Engineer: The target is a homing endonuclease LAGLIDADG domain-containing protein: MITEADREDVIWLAGLLEGEGTFDLHRGKYPRVRVAMCDRDVVGRAATLFGSTIRLTLKPAPFQATWHAEISGARAVEIMTAVLPHMGARRSAKIAEVLGRAAMRKETRGSIPGPRLTRPPGLLHSSK

The starting binder is a nanobody: QVQLQESGGGLVQPGGSLRLSCAASGFSFLFTVMSWVRQAPGEGREWVSGISMLGTTKDYADSVKGRFTIARDNVKNTLYLLMDSLKSDDTAVYYCAKLAPGGDGWGLGNFDSWGQGTQVTVSS

A model of the two together, with the target as the first chain:
């Protein structure tokens, strides 16, 4: 259970990610959620909820520059977990696939690690 | 505006226990990684423990592992530190801190807001 104000943020983020989000595995291993749009204010709000910064990709005319926010690893798992109850069928299936593949890798290594805040090489740390 | 207010400190004998609380408001607590940091007399601040947004990841300084437990209540917007088997070396002011966006570790520069602190004194 969560506060009403936090629920509003979860639902807003779920709606955004339904239309504009990408769920995948960074380097085939680490759950990742991403959003990219021309609208800096929208991507900035998503980044605040991700606990990340934003990045700008410049493009030659006539194309508009694109703002990006993303998070990977344990933080991405928590974001996916929070938004999952509010996602449509296609995005829910994608999130379940991503989380399932990540869990199978942990079991193949012989144990499921406890909570981790340190970043392995090539992963964004969830301590944000 | 961000507010963090610690409570629950006090004087305790070695081997005793305390529970610290931190009431949070003015930011999205659910989406924020939270931490406890302490400062002993005459010393710099030392990171103690941190907890991810859903509590699935918790981390501890080696000096407190096995004795301290971090927890959060996302309904009440409250962070906790359960301290057991207290030692004189645990005497410090304990601060609640929030991780800044973009922070990727427990370095003190990654925290953008702090409470006023609560005093814990362990004396024989």
């Amino acid at each position: 259970m969560i506060t009403e104000a936090d629920r509003e943020d979860v639902i807003w983020l779920a709606g955004l990610l339904e239309g504009e989000g990408t769920f995948d595995l960074h380097r085939g291993k680490y759950p990742r959620v991403r959003v990219a749009m021309c609208d800096r204010d929208v991507v900035g709000r998503a980044a605040t909820l991700f606990g990340s910064t934003i990045r700008l990709t410049l493009k030659p005319a006539p194309f508009q520059a694109t703002w990006h926010a993303e998070i990977s690893g344990a933080r991405a798992v928590e974001i996916m977990t929070a938004v999952l109850p509010h996602m449509g069928a296609r995005r829910s299936a994608k999130i379940a696939e991503v989380l399932g593949r990540a869990a199978m890798r942990k079991e193949t290594r012989g144990s499921i690690p406890g909570p981790r805040l340190t970043r392995p090489p090539g992963l964004l740390h969830s301590s944000k | 505006q961000v507010q963090l207010q610690e409570s629950g400190g006090g004087l305790v004998q070695p081997g005793g226990s305390l529970r610290l609380s931190c009431a949070a408001s003015g930011f999205s607590f659910l989406f924020t990684v939270m931490s406890w940091v302490r400062q002993a007399p005459g010393e710099g601040r030392e990171w103690v423990s941190g907890i991810s947004m859903l509590g699935t990841t918790k981390d501890y300084a080696d000096s407190v592992k096995g004795r301290f437990t971090i927890a959060r209540d996302n309904v009440k917007n409250t962070l906790y530190l359960l301290m057991d088997s207290l030692k004189s070396d645990d005497t410090a002011v304990y601060y609640c801190a929030k991780l800044a966006p973009g922070g990727d570790g427990w370095g003190l520069g990654n925290f953008d807001s702090w409470g006023q602190g609560t005093q814990v004194t362990v004396s024989s």

Where do they meet?

Analyst: Every structure and outcome here is computed, with nothing measured in a lab. Numbering runs sequentially along each chain. The binder's CDR1 loop lies against target D6, D9 and a hydrophobic patch of V10, L13, L49 and I79. CDR2 gathers around target E78, and CDR3 makes a backbone hydrogen bond to target G51.

Engineer: What about V to I at position 33 of the binder?

Analyst: V33, in CDR1, grazes target R75. The change is expected to reduce affinity, and the mutant has no reliable pose. There may be little room for an extra carbon.

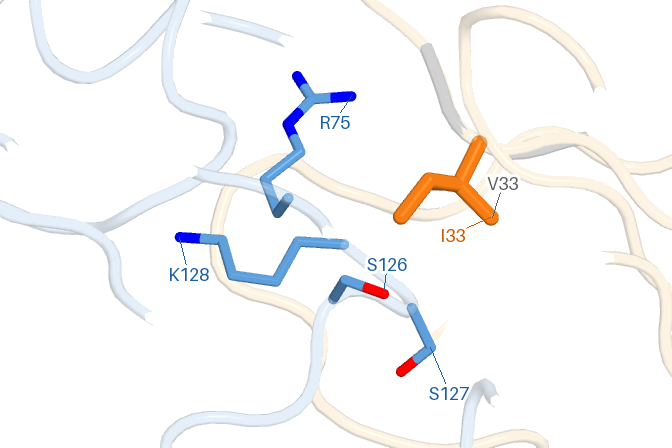
V to I at position 33 near target R75, with the old side chain gray, the new one orange and target residues blue. Here and below, any dashes link polar atoms that lie close in one sampled model; the text follows the consensus of the predictions, so the two can differ.

Engineer: And T to V at position 57?

Analyst: T57, in CDR2, lightly touches target A74 and E78. This mutant is a better predicted binder and becomes the parent, the design that further changes build on. The pose shifts and V57 also brushes target P115, which may suit a methyl better than a hydroxyl.

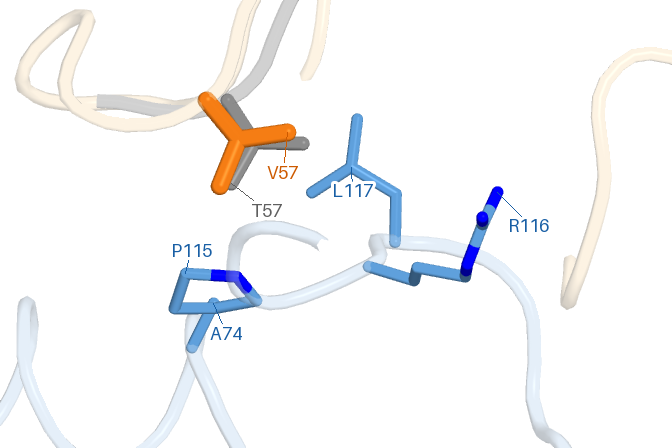
T to V at position 57, with target A74 and P115.

Engineer: S to E at position 28?

Analyst: S28, in CDR1, hydrogen-bonds to target D9. The change is predicted to impair binding severely. No dependable pose emerges, plausibly because glutamate brings negative charge toward target D6 and D9.

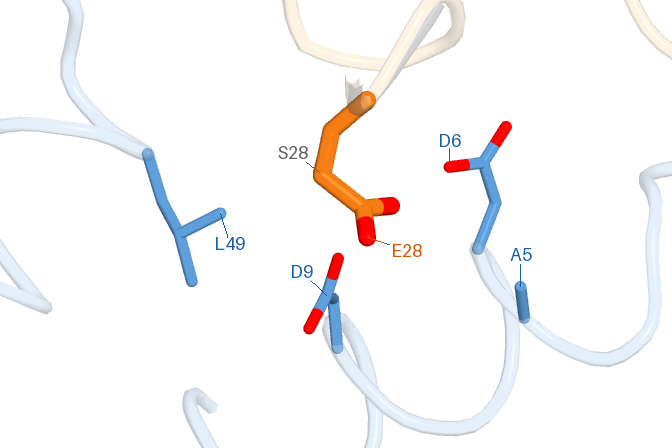
S to E at position 28, with target D6 and D9.

Engineer: S to V at position 52, together with D to F at position 104?

Analyst: Binder S52 hydrogen-bonds to target E78, while D104, in CDR3, has no consistent contact. The pair is expected to hurt greatly, leaving the binder's placement uncertain. Valine lacks the hydroxyl for that bond, but either change could be responsible.

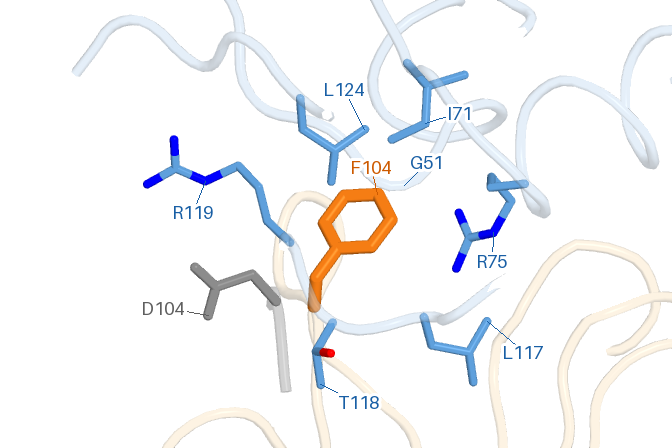
D to F at position 104, with target R75, L117 and T118.

Engineer: What does F to D at position 29 do?

Analyst: F29, in CDR1, only skims target D6. The mutant is predicted to bind far worse and has no settled pose. The ring may support the loop's shape, or the acidic target surface may repel aspartate.

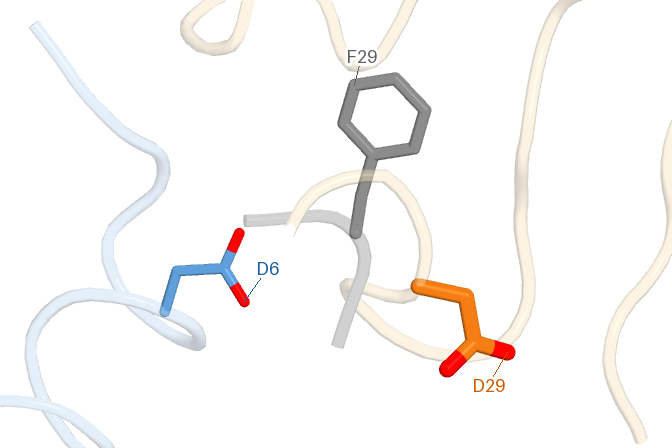
F to D at position 29, with target D6.

Engineer: S to T at position 52?

Analyst: The parent's serine hydrogen-bonds to target E78. Threonine is predicted to improve binding and is carried forward. It keeps that bond while the pose shifts: binder G55 adds a backbone hydrogen bond to E78, and framework residues E46 and W47 meet target L123 and P120, respectively. The added methyl may steady CDR2.

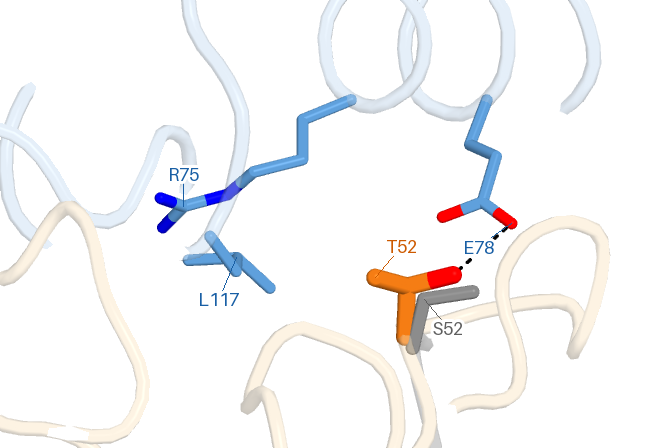
S to T at position 52, with target R75, E78 and L117.

Engineer: F to W at position 31?

Analyst: F31, in CDR1, nestles among target V10, L13, L49 and I79, beside D9. The mutant is a much poorer predicted binder, with no trustworthy pose. Tryptophan is probably too bulky for that patch.

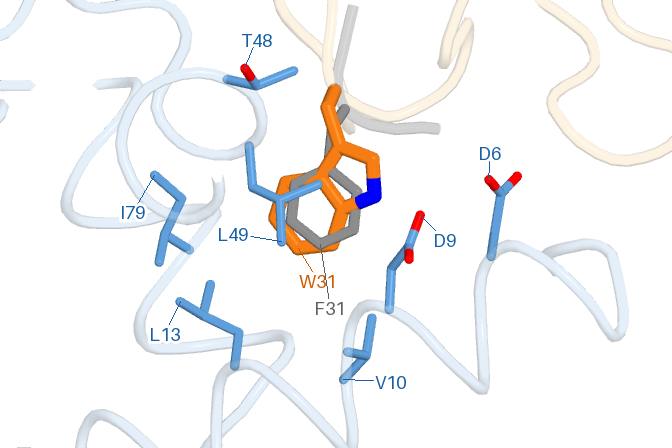
F to W at position 31, with target V10, L13, L49 and I79.

Engineer: And W to F at position 106?

Analyst: W106, in CDR3, lies along the target loop from L117 to P120 and bonds backbone to backbone with T118. The change is expected to reduce affinity sharply. The complex is left unresolved, but a smaller ring would presumably cover less of that loop.

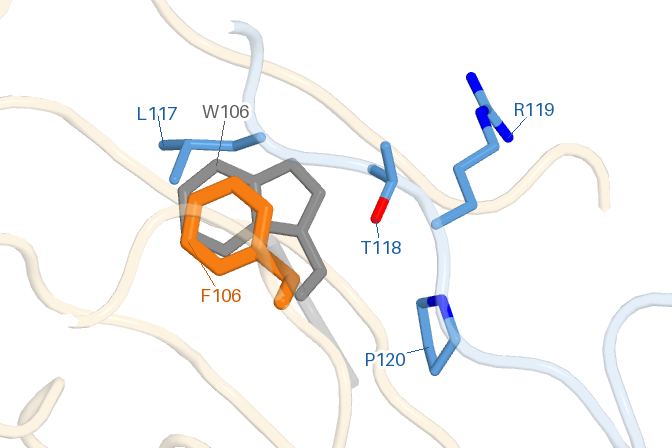
W to F at position 106, with target L117 through P120.

Engineer: S to R at position 28, plus D to R at position 104?

Analyst: S28 bonds to target D9, and D104 now grazes target R116, L117 and T118. Together the changes are predicted to impair binding greatly, and no clear pose results. Crowding at 28 or repulsion between binder R104 and target arginines could contribute; this mutant cannot separate them.

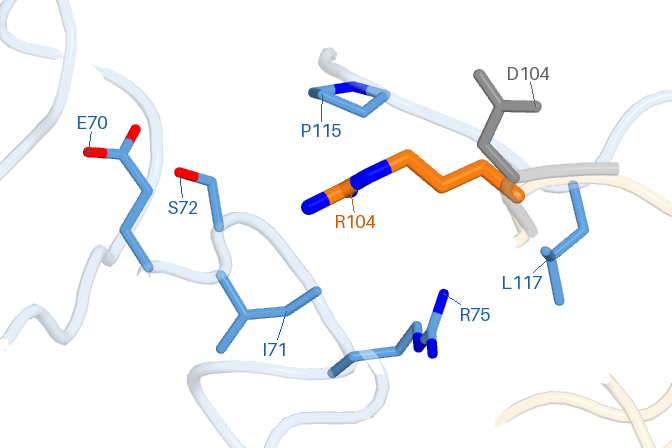
D to R at position 104, with target R75, P115 and L117.

Engineer: P to Y at position 101, with G to V at position 107?

Analyst: Both are in CDR3, where P101 brushes target G51, S52 and T53, and G107 brushes target T118 and P120. This mutant is predicted to bind much worse and cannot be placed reliably. Proline and glycine often set a loop's shape, so either change might distort CDR3.

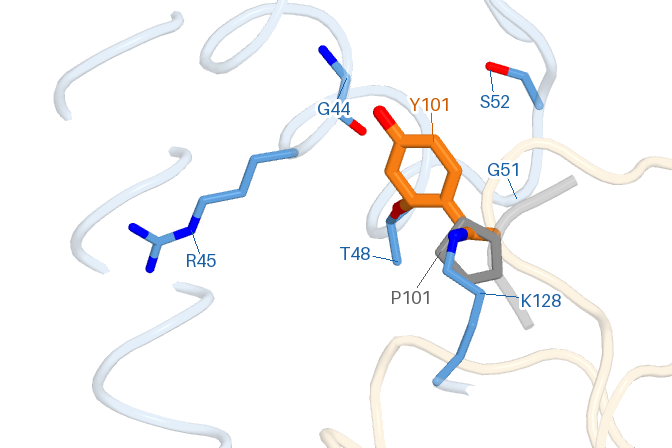
P to Y at position 101, with target T48, G51 and S52.

Engineer: M to K at position 53?

Analyst: M53, in CDR2, rests against target E78 and I79, and its backbone bonds to E78. Lysine is expected to hurt badly, and the pose becomes uncertain. Despite the nearby glutamate, burying a charge beside I79 is probably costly.

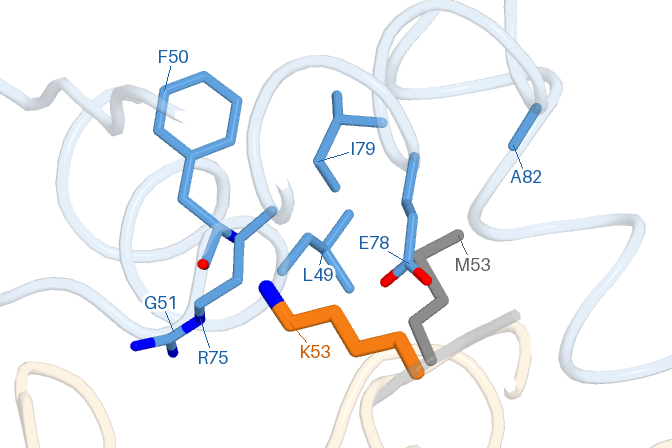
M to K at position 53, with target R75, E78 and I79.

Engineer: What about S to R at position 28 alone?

Analyst: This again replaces the serine bonded to target D9, and the mutant is a poorer predicted binder. R28 forms a salt bridge with D9 and touches target L49, but approaches the positive target R45. Binder L30 loses its backbone bond to target D6, and binder E46 leaves target L123. These costs seem to outweigh the salt bridge. The double arginine mutant fares worse still, suggesting that R104 adds harm there.

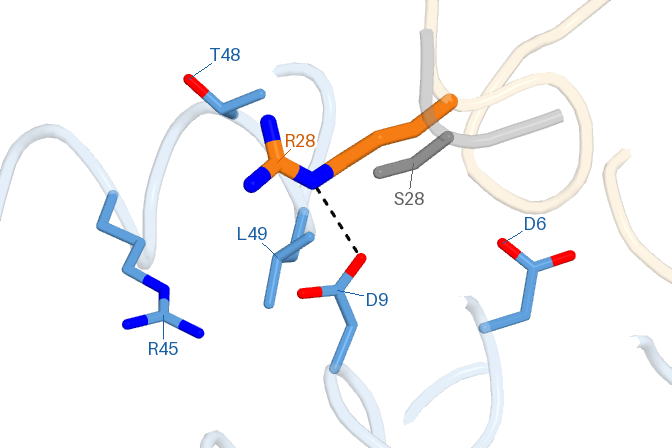
S to R at position 28, with target D9, R45 and L49.

Engineer: F to T at position 31?

Analyst: F31 covers the target's hydrophobic patch beside D9. Threonine is expected to reduce affinity greatly, with no dependable pose. It is probably too small and polar, so with tryptophan also disfavored, the patch appears matched to phenylalanine.

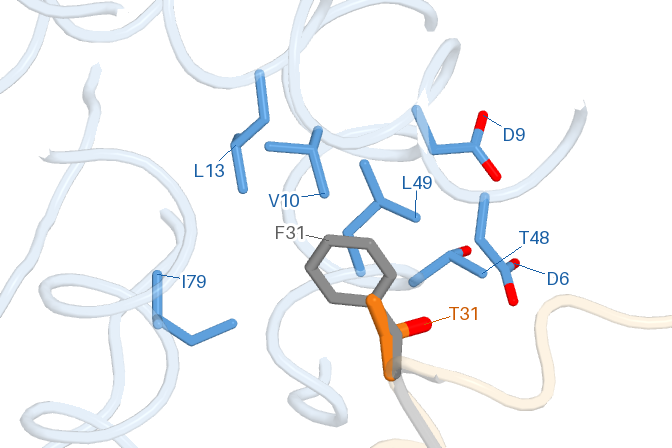
F to T at position 31, with target V10, L13, L49 and I79.

Engineer: S to G at position 28, with G to N at position 105?

Analyst: S28 has its bond to target D9, and G105, in CDR3, skims target L117 and T118. The pair is expected to enhance affinity, making this the new parent. G28 gives up the bond and just grazes target D6, while N105 settles against T118 and binder V33 gains contact with L117. Closer packing on that target loop may explain the gain, though neither change can be credited alone.

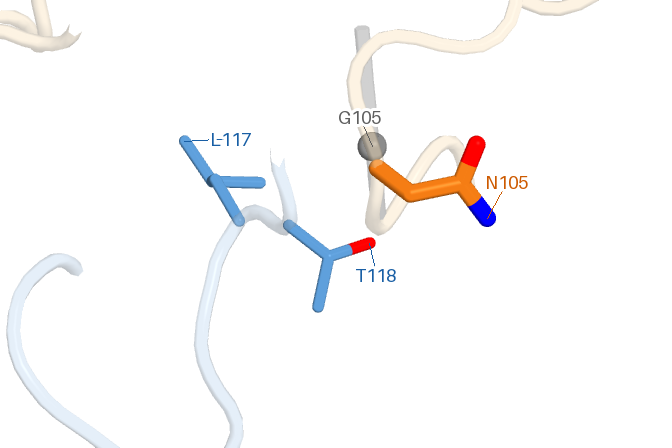
G to N at position 105, with target L117 and T118.

Engineer: V to Y at position 33?

Analyst: V33 now sits against target R75 and L117. Tyrosine is predicted to impair binding severely. It keeps only R75, and the pose shifts. Binder F31 and M53 gain contacts with R75, but binder W47 slides from target R119 and P120 to L117, and binder D59 loses its salt bridge to R119. The large ring seems to push the framework off its contacts.

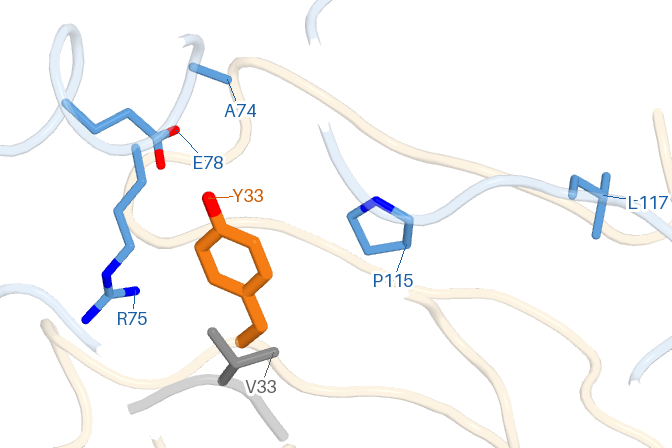
V to Y at position 33, with target R75 and L117.

Engineer: And V to D at position 33?

Analyst: The same valine, touching target R75 and L117, is replaced, and the mutant is predicted to bind worse. D33 keeps L117 and forms a salt bridge with R75, but lies near the negative target E78. Binder F31 and M53 again gain R75 contacts, while binder L30, D59 and G103 lose their links to target I2, R119 and R75, respectively. Repulsion and these losses probably outweigh the new charge pair.

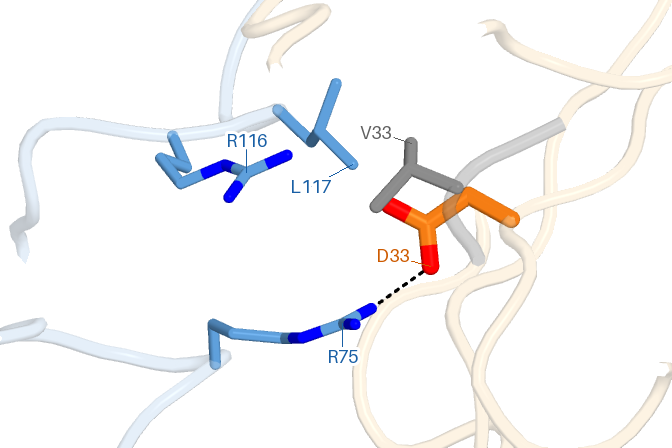
V to D at position 33, with target R75, R116 and L117.

Engineer: T to S at position 56?

Analyst: T56, in CDR2, leans on target E78 and hydrogen-bonds to it through both backbone and side chain. Predicted binding is about the same, so the parent stays. Serine keeps those contacts, suggesting that the methyl matters little. Elsewhere, binder F29 gains a backbone bond to target D6, and binder V33 loses its packing against target R75 and L117.

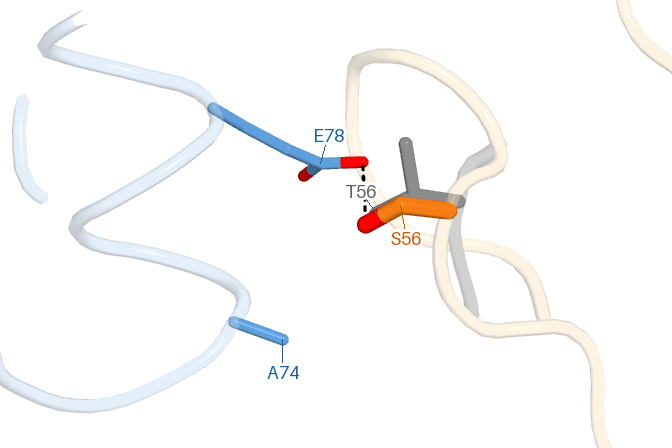
T to S at position 56, with target A74 and E78.

Engineer: Which design comes out best overall?

Analyst: The one combining S to G at position 28, S to T at position 52, T to V at position 57 and G to N at position 105. It has a confidently modelled interface and is predicted to bind far better than the start: QVQLQESGGGLVQPGGSLRLSCAASGFGFLFTVMSWVRQAPGEGREWVSGITMLGTVKDYADSVKGRFTIARDNVKNTLYLLMDSLKSDDTAVYYCAKLAPGGDNWGLGNFDSWGQGTQVTVSS

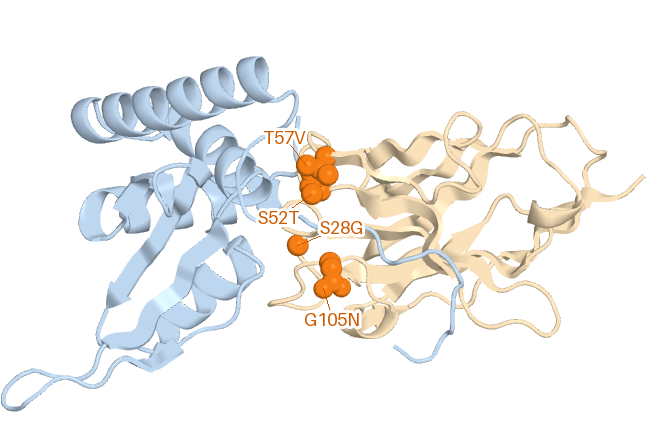
The whole final complex, with the target pale blue, the binder pale orange and side chains that differ from the start as orange spheres.

Engineer: So what does this target want from a binder?

Analyst: The predictions favor three anchors. The target's hydrophobic patch takes a phenylalanine at binder position 31, with an uncharged M53 nearby. Target E78 takes hydrogen bonds from the CDR2 backbone and from small hydroxyl side chains, threonine at 52 and threonine or serine at 56. The target loop from L117 to P120 takes a tryptophan at 106, supported by binder W47 and N105, with binder D59 and D62 forming salt bridges to target R119.

Around these, they favor keeping binder F29, valine at 33 and 57, and glycine at 28 paired with asparagine at 105. They disfavor resizing the aromatic anchors, adding bulk at 33, replacing P101 and G107 together, and the charges tried at 28, 29, 33 and 53. Where the target's acidic and basic residues lie close together, a new salt bridge can bring a repulsion with it.